# Mutating a nanobody against a ribbon-helix-helix protein

The target is a ribbon-helix-helix domain-containing protein from Caulobacteraceae. Its binding site is a largely helical surface, where hydrophobic side chains lie among charged ones, bordered by loops.

Target sequence: MPGLKKRSLLLGGHATSVALEPEFWAVLEDMSAKRKTSLAKLIAAIDGERGDHLLASSCRLTALAYSLSVPERARGRSPKEQPPSKPDVAQT

Starting nanobody: DVQLVESGGGLVQAGGSLGLSCAASGTISGIDRVGWYRQAPGKQREMVATSFFKSITNYADSAKGRFTISRDNAKNTVYLQMNSLKPEDTAVYYCNYERGRFGRRATNYWGQGTQVTVSS

Backbone model:
């Protein structure tokens, strides 16, 4: 299809081609960077948990889930973010 | 909103084993990172193990080969199996859930901690 970008990735020791729109690649690259892992490891993890779904579809759904902003205010709840419960203030 | 409760801590002799559990009150998303951290008296909190999609794991050098992180999605529970314990593993162990999204700062949730004491 027009607009797809194909990439070869080593998954489990062999090359696998995945074709996604560039916008999905950008989101998956951001996700792998923030998780301090490689894109190949991220795609391999998606592959291992996809069940009967096609790999490309699972990659798109993962990118979508990572991109979603869900309003926490729909039920009048207090803000969800909390500081660490200990004073050491370590951040990750 | 996620609340985390650790359990399984206690006193154990050096060379022994201990299993920690962390129960989440809400659903833990498969795309989010879980982890175990520890803080010994007078020290900064340090990472012990993290897991993402079950299959992506990272361990501190001090934990490699001795500790194993795992998760049970059906029970919304995270585990840390600790083997070959040493006195320097004595610390309060904290469960962590990191919720990251594209274009947003990560939100971290922490449990209250469970004490692990390893006697020589």
């Amino acid at each position: 299809m027009p607009g797809l970008k194909k990439r070869s990735l080593l998954l489990g020791g062999h090359a696998t081609s995945v074709a996604l729109e560039p916008e999905f690649w950008a989101v998956l690259e951001d996700m792998s960077a923030k998780r301090k892992t490689s894109l190949a490891k991220l795609i391999a993890a998606i592959d291992g948990e996809r069940g009967d779904h096609l790999l490309a579809s699972s990659c798109r759904l993962t990118a979508l889930a990572y991109s979603l902003s869900v309003p926490e205010r729909a039920r009048g709840r207090s803000p969800k973010e909390q500081p660490p419960s200990k004073p050491d203030v370590a951040q990750t | 909103d996620v609340q985390l409760v650790e359990s399984g801590g206690g006193l154990v002799q050096a060379g022994g084993s201990l299993g920690l559990s962390c129960a989440a009150s809400g659903t833990i998303s498969g795309i989010d990172r879980v982890g175990w951290y520890r803080q010994a008296p007078g020290k900064q909190r340090e990472m012990v193990a993290t897991s993402f999609f079950k299959s992506i794991t990272n361990y501190a050098d001090s934990a490699k080969g001795r500790f194993t992180i795992s998760r049970d999605n059906a029970k919304n529970t995270v585990y840390l199996q600790m083997n070959s314990l040493k006195p320097e593993d004595t610390a309060v162990y904290y469960c962590n859930y990191e919720r990251g999204r594209f274009g947003r700062r990560a939100t971290n949730y922490w449990g209250q901690g469970t004490q692990v004491t390893v006697s020589s």

Residues are numbered sequentially along each chain, not by an antibody scheme. All structures and binding effects here are computed, not measured.

At the start, the binder's I31, F52, F53 and F102 cover a patch that includes target M31, L42, I46 and Y66, while binder D32 pairs with target R35. Each mutant is built from and compared with the parent, the best design so far.

## I31G+R33Q

The I31G+R33Q mutant's affinity is estimated to be higher than the parent's. In CDR1, glycine gives up isoleucine's packing against target M31, A65 and Y66, while Q33 rests against target R35, which the old arginine only grazed. Elsewhere, binder E98 gains a backbone hydrogen bond to R35. Removing a positive charge beside R35 may help, though neither mutation is tested alone. This mutant becomes the parent.

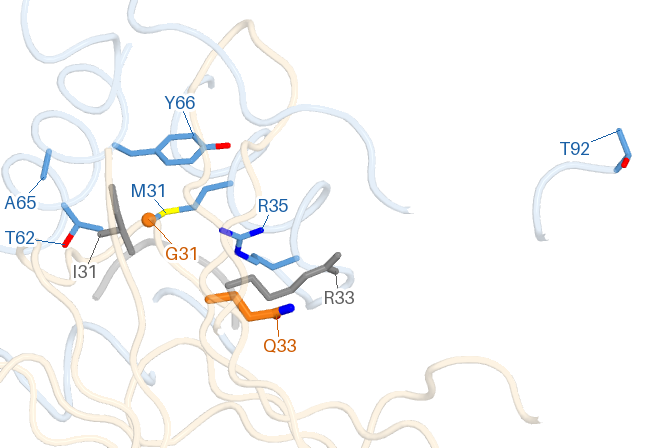
I31G+R33Q near target M31, R35, A65 and Y66, with old side chains gray, new ones orange and target residues blue. Throughout, dashed lines are the polar contacts of just the one model drawn; the description keeps to bonds found in a majority of the models.

## G31F+R104S

When you put G31F+R104S into the binder, predicted affinity falls sharply. F31 restores CDR1's packing against target M31, A65 and Y66, and S104 in CDR3 keeps the backbone hydrogen bond to target K34. The binder shifts, however, so filling the space at 31 may disturb the fit elsewhere. The parent is kept.

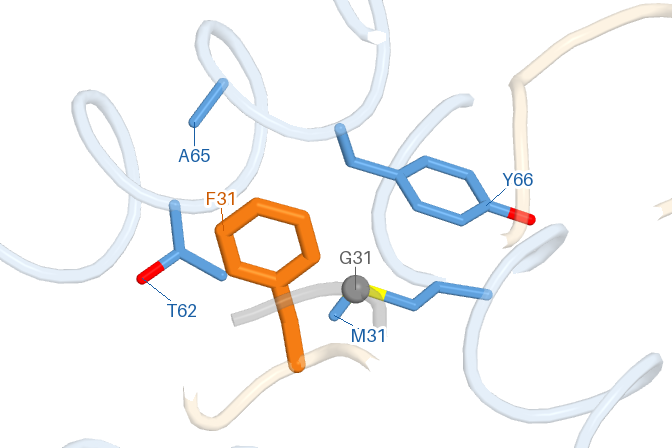
G31F beside target M31, T62, A65 and Y66.

## F52S+E98Q+R104V

With F52S+E98Q+R104V, modelled binding goes far down. No reliable placement emerges, so only the parent's contacts can guide us. Serine removes the CDR2 ring that lies against target M31, R35 and L42, while glutamine neutralizes the CDR3 charge that pairs with R35. Either could be costly, as could valine at 104, where the parent hydrogen-bonds to target K34.

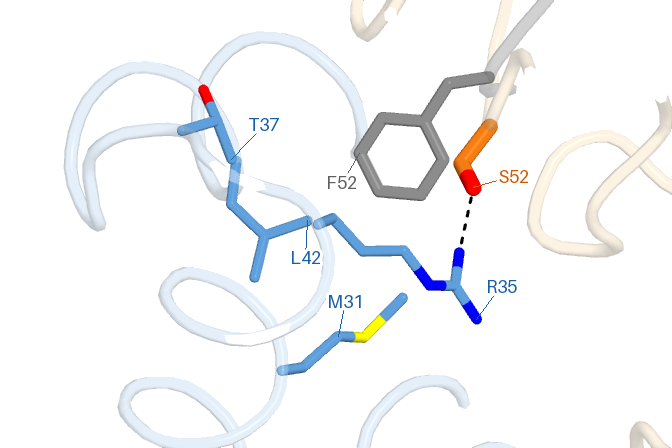
F52S with target M31, R35, T37 and L42.

## R104Y+Y109W

For R104Y+Y109W, predicted binding deteriorates greatly against the parent. Neither new CDR3 ring makes lasting contact with the target, and the old Y109 made none either. The binder moves, and positions 104 and 101 both lose their backbone hydrogen bonds to target K34. The added bulk may reshape the loop without offering anything in return.

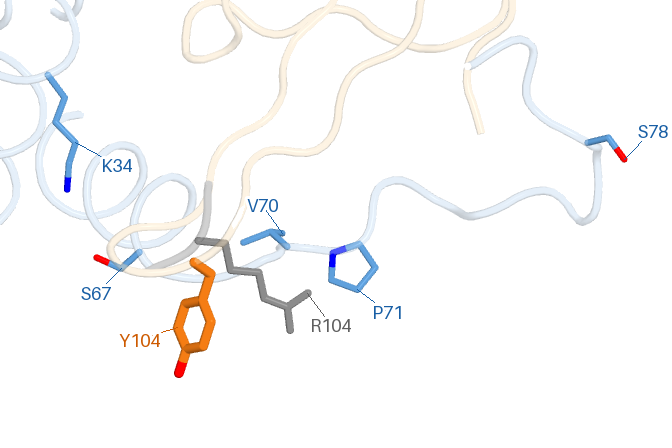
R104Y near target K34, S67, V70 and P71.

## F53W+I56H

Swapped into the parent, F53W+I56H is expected to impair binding severely. In the parent's CDR2, F53 sits against target L42, A45, I46 and E49, and I56 against K41 and A45. The mutant cannot be placed with confidence. Tryptophan may be too large for this mostly nonpolar surface, or histidine too polar.

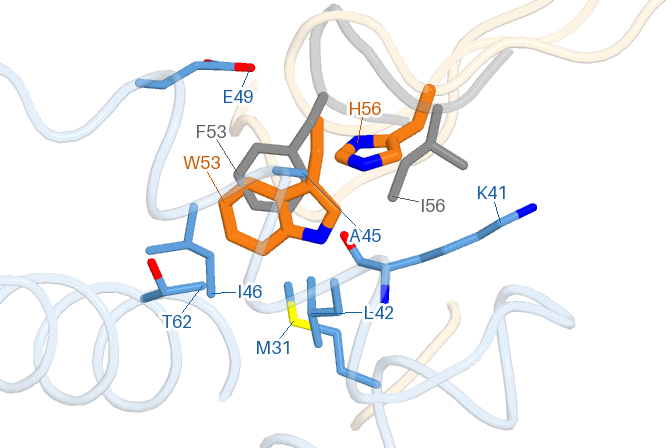
F53W+I56H laid onto the parent's pose, with target K41, L42, A45, I46 and E49.

## G30T+G103V

Compared with the parent, G30T+G103V is judged much worse in predicted binding, and its position on the target is uncertain. Binder G30 in CDR1 has no persistent contact, and G103 in CDR3 only brushes target D30 and K34, so contacts explain little. Glycine permits backbone turns that branched residues resist, and either loop may need that freedom.

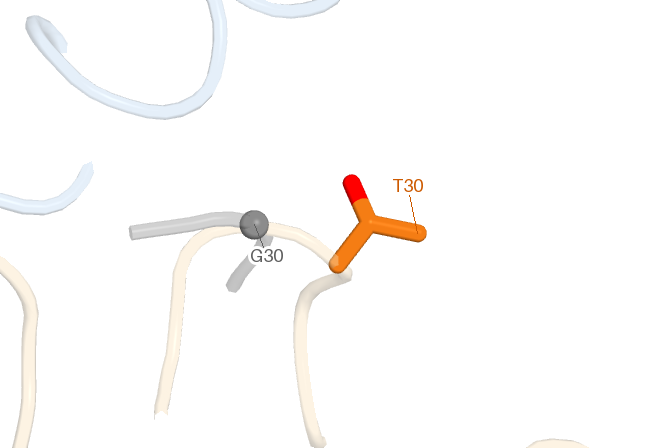
G30T, with no target residue close enough to draw.

## E98G+R99A+R104Y

The affinity of E98G+R99A+R104Y is estimated to be far below the parent's, and no dependable pose is found. These CDR3 mutations remove the acid that pairs with target R35 and the arginine lying against target S69, and again replace R104, which bonds to target K34. Losing the salt bridge is a plausible cause, as with E98Q, but both mutants also change R104.

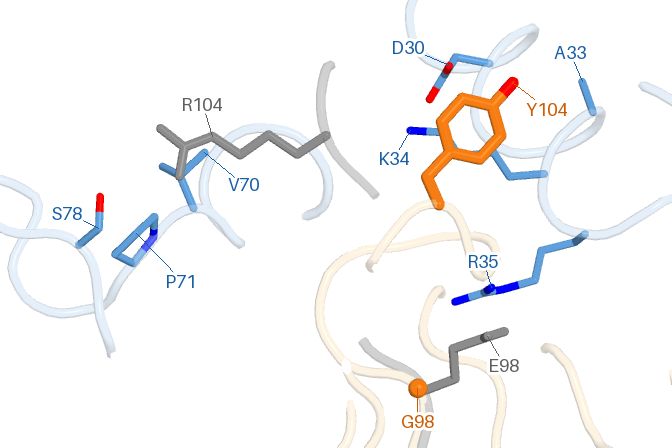
E98G and R104Y laid onto the parent's pose, near target D30, K34, R35 and V70.

## G30W+G31D+R104Q

Put G30W+G31D+R104Q into the binder and predicted affinity drops steeply. W30 reaches a broad patch including target M31, T62, A65 and P71, D31 makes a backbone hydrogen bond to target R35, and Q104 retains the bond to target K34. But the binder shifts, breaking E98's salt bridge with R35 and binder K54's hold on target E49. The new contacts apparently cannot replace the established ones.

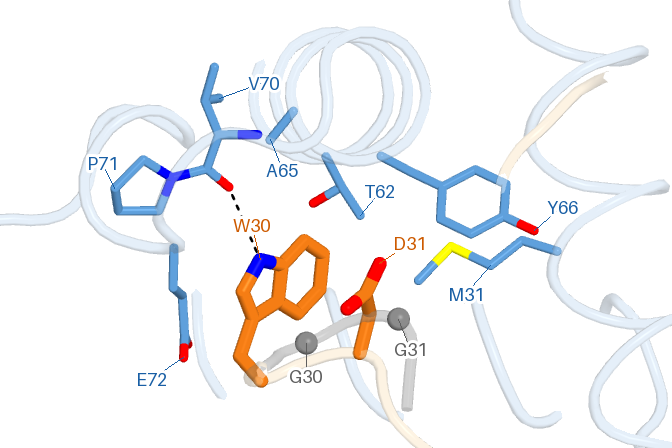
G30W+G31D with the parent laid onto the new pose, near target M31, T62, A65 and P71.

## G100L+R101S+F102L

With G100L+R101S+F102L, computed binding goes up. In CDR3, L100 nestles against target K34, R35 and Y66, where glycine offered almost nothing. S101 trades the bond to target K34 for one to the backbone of target S69. L102 loses touch with target V27 but keeps D30, S67 and the backbone pairing with Y66.

The pose adjusts, and binder R104 leaves K34 for target P71. Leucine at 100 plausibly helps by covering the Y66 ring and the nonpolar stems of K34 and R35, though it is not isolated. This mutant is the new parent.

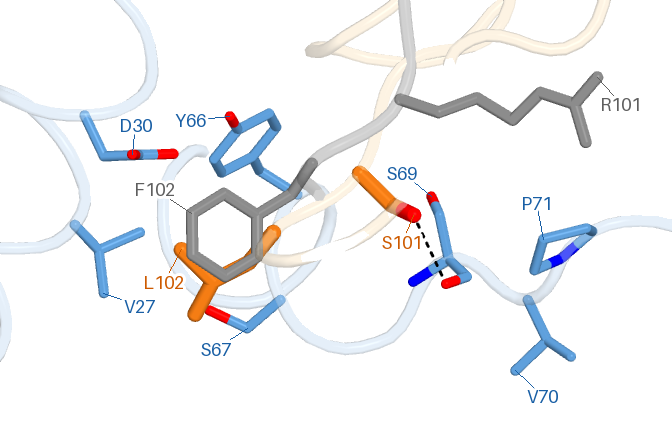
R101S and F102L beside target V27, D30, Y66, S67 and S69.

## F52L+L100Y+S101R

For F52L+L100Y+S101R, modelled binding declines heavily. The smaller L52 keeps target M31 and R35 but loses L42. Y100 exchanges target K34 for A65, and R101 gives up serine's hydrogen bond to target S69. As the binder moves, L102's backbone pairing with target Y66 breaks, suggesting that CDR3 no longer seats properly.

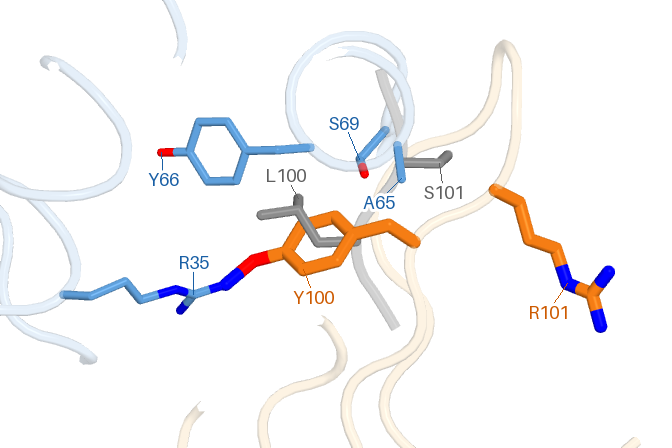
L100Y and S101R with the parent laid onto the new pose, near target R35, A65, Y66 and S69.

## S55R+L100W

Introduced into the parent, S55R+L100W is predicted to weaken binding greatly, leaving no trustworthy pose. S55 in CDR2 only skims target A45, whereas L100 is settled against target K34, R35 and Y66. Tryptophan may overfill that space, and a long, charged arginine at 55 could also interfere.

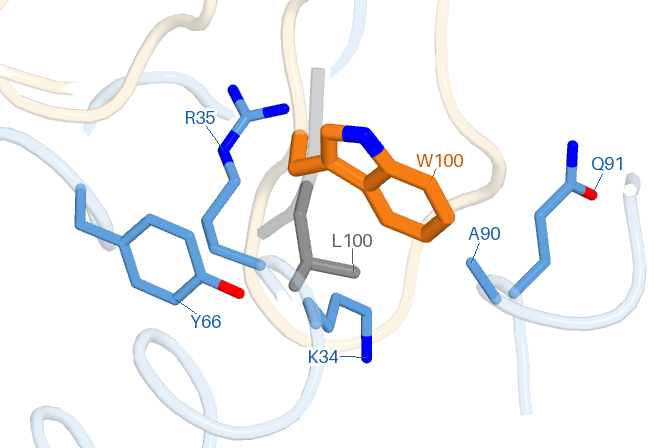
L100W beside target K34, R35 and Y66.

## Q33E+S101R

Against the parent, Q33E+S101R is judged better in predicted binding. Q33 had only slight contact with target R35, while E33 forms salt bridges with both R35 and K86. R101 leaves target S69 to lie against Y66 and hydrogen-bond to the backbone of A65. The pose shifts, and binder F52 gains target T37.

An acid between basic residues is an attractive explanation. S101R also appeared in a much weaker mutant, so its effect may depend on its companions. Both mutations are carried forward.

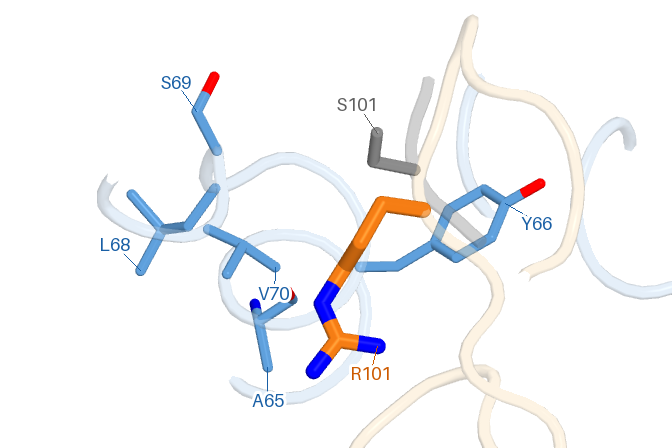
S101R near target A65, Y66, L68 and S69.

## S55T+R99I

The estimated affinity of S55T+R99I is much lower than the parent's. Threonine, like serine, only grazes target A45, but I99 loses arginine's contact with target V70. The binder shifts, separating its G31 from target R35, F52 from T37 and I56 from K41. R99 may help position CDR3 and, through it, the other loops.

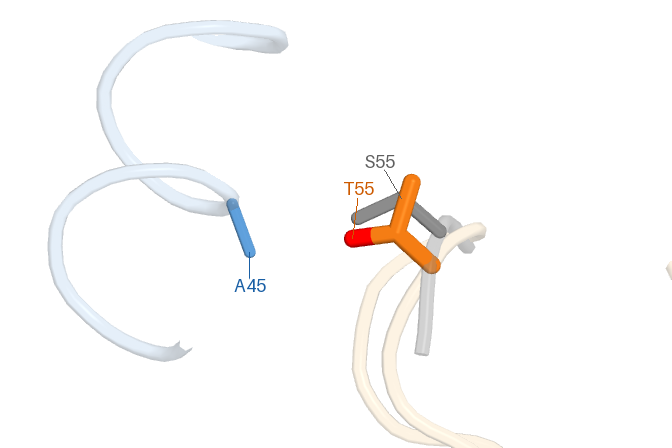
S55T beside target A45.

## S55F+Y59L

When you put S55F+Y59L into CDR2, expected affinity falls a long way. F55 now touches target G48, and position 59 has no stable target contact before or after. The contacts do not explain the loss. The parent stands.

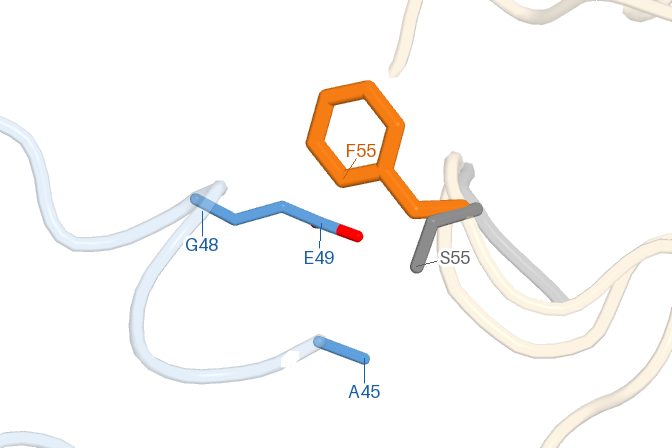
S55F near target A45, G48 and E49.

## G31R+D32P

With G31R+D32P, predicted binding goes down sharply. In CDR1, R31 forms a salt bridge with target E49 in place of glycine's backbone bond to target R35, while P32, like aspartate, hardly meets R35. The pose changes, costing binder N73 its hydrogen bond to E49 and R101 its bond to target A65. A side chain at 31, or a rigid proline, may force the rearrangement.

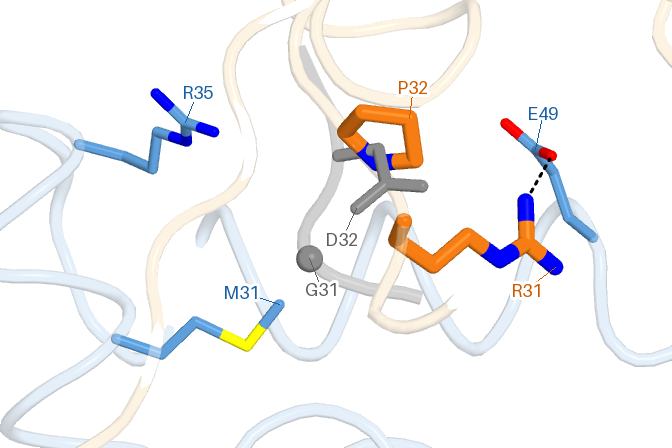
G31R+D32P with the parent laid onto the new pose, near target M31, R35 and E49.

## R99G+Y109D

For R99G+Y109D, computed binding is far poorer than the parent's. G99 loses target V70, and position 109, also in CDR3, still makes no steady contact. The binder shifts and, despite some new contacts, loses the same ones at G31, F52 and I56 as with S55T+R99I. That repetition points toward R99 without proving its role.

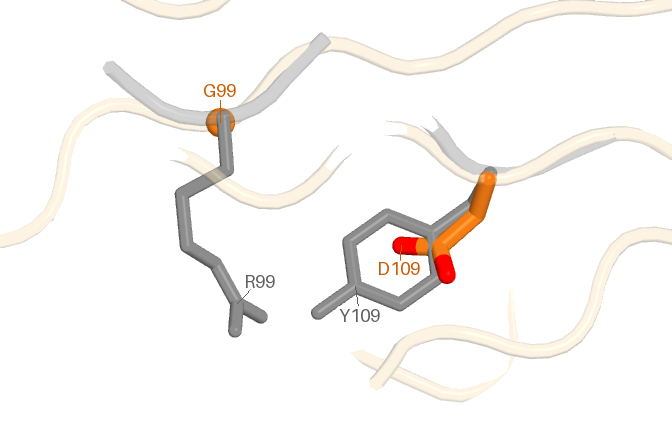
R99G+Y109D with the parent laid onto the new pose and no target residue close enough to draw.

## K54D+L100F

Swapped into the parent, K54D+L100F is expected to impair binding badly, and no convincing pose remains. In the parent, K54 in CDR2 lies against target E49 and makes a backbone hydrogen bond with it, so aspartate would bring like charges together. Phenylalanine may also fit poorly where L100 meets target K34, R35 and Y66.

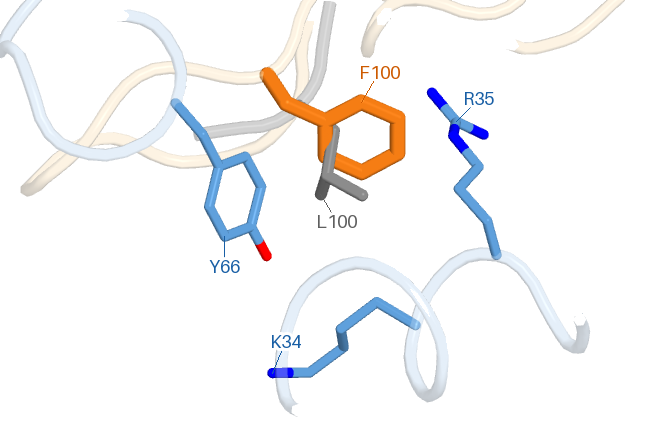
L100F laid onto the parent's pose, with target K34, R35 and Y66.

## What this target wants from a binder

The best design is the Q33E+S101R mutant, which differs from the start by I31G+R33E+G100L+F102L. It is predicted to bind far better than the start, with a confidently modelled interface.

Final nanobody: DVQLVESGGGLVQAGGSLGLSCAASGTISGGDEVGWYRQAPGKQREMVATSFFKSITNYADSAKGRFTISRDNAKNTVYLQMNSLKPEDTAVYYCNYERLRLGRRATNYWGQGTQVTVSS

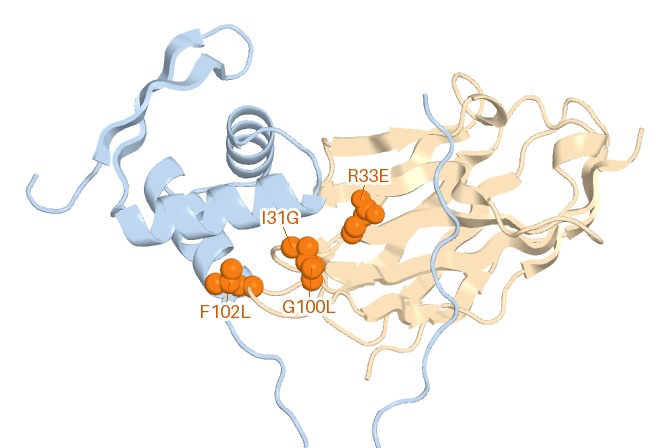
The final complex, with the target pale blue, the binder pale orange and side chains that differ from the start as orange spheres.

The predictions favor acids at binder 33 and 98, both pairing with target R35 and K86. Framework Y37 and W110 also lie against K86. In CDR2, they favor hydrophobic F52, F53 and I56 over the surface around target M31, L42 and A45, with K54 beside target E49 and a small serine at 55.

In CDR3, the favored arrangement places leucines at 100 and 102 against target Y66, preserving the backbone pairing at 102. Arginines at 99, 101 and 104 reach target V70, A65 and E72, respectively, although serine at 101 also features in an improved mutant.

The predictions argue against aromatic rings at binder 100, smaller residues at 52, neutralizing E98, and replacing R99, R104 or the glycines at 30, 31 and 103. Since mutations always come in combinations, these single-position lessons remain inferences. Overall, the favored designs complement the target's charges and cover its nonpolar patches without sacrificing key contacts to accommodate a bulky side chain.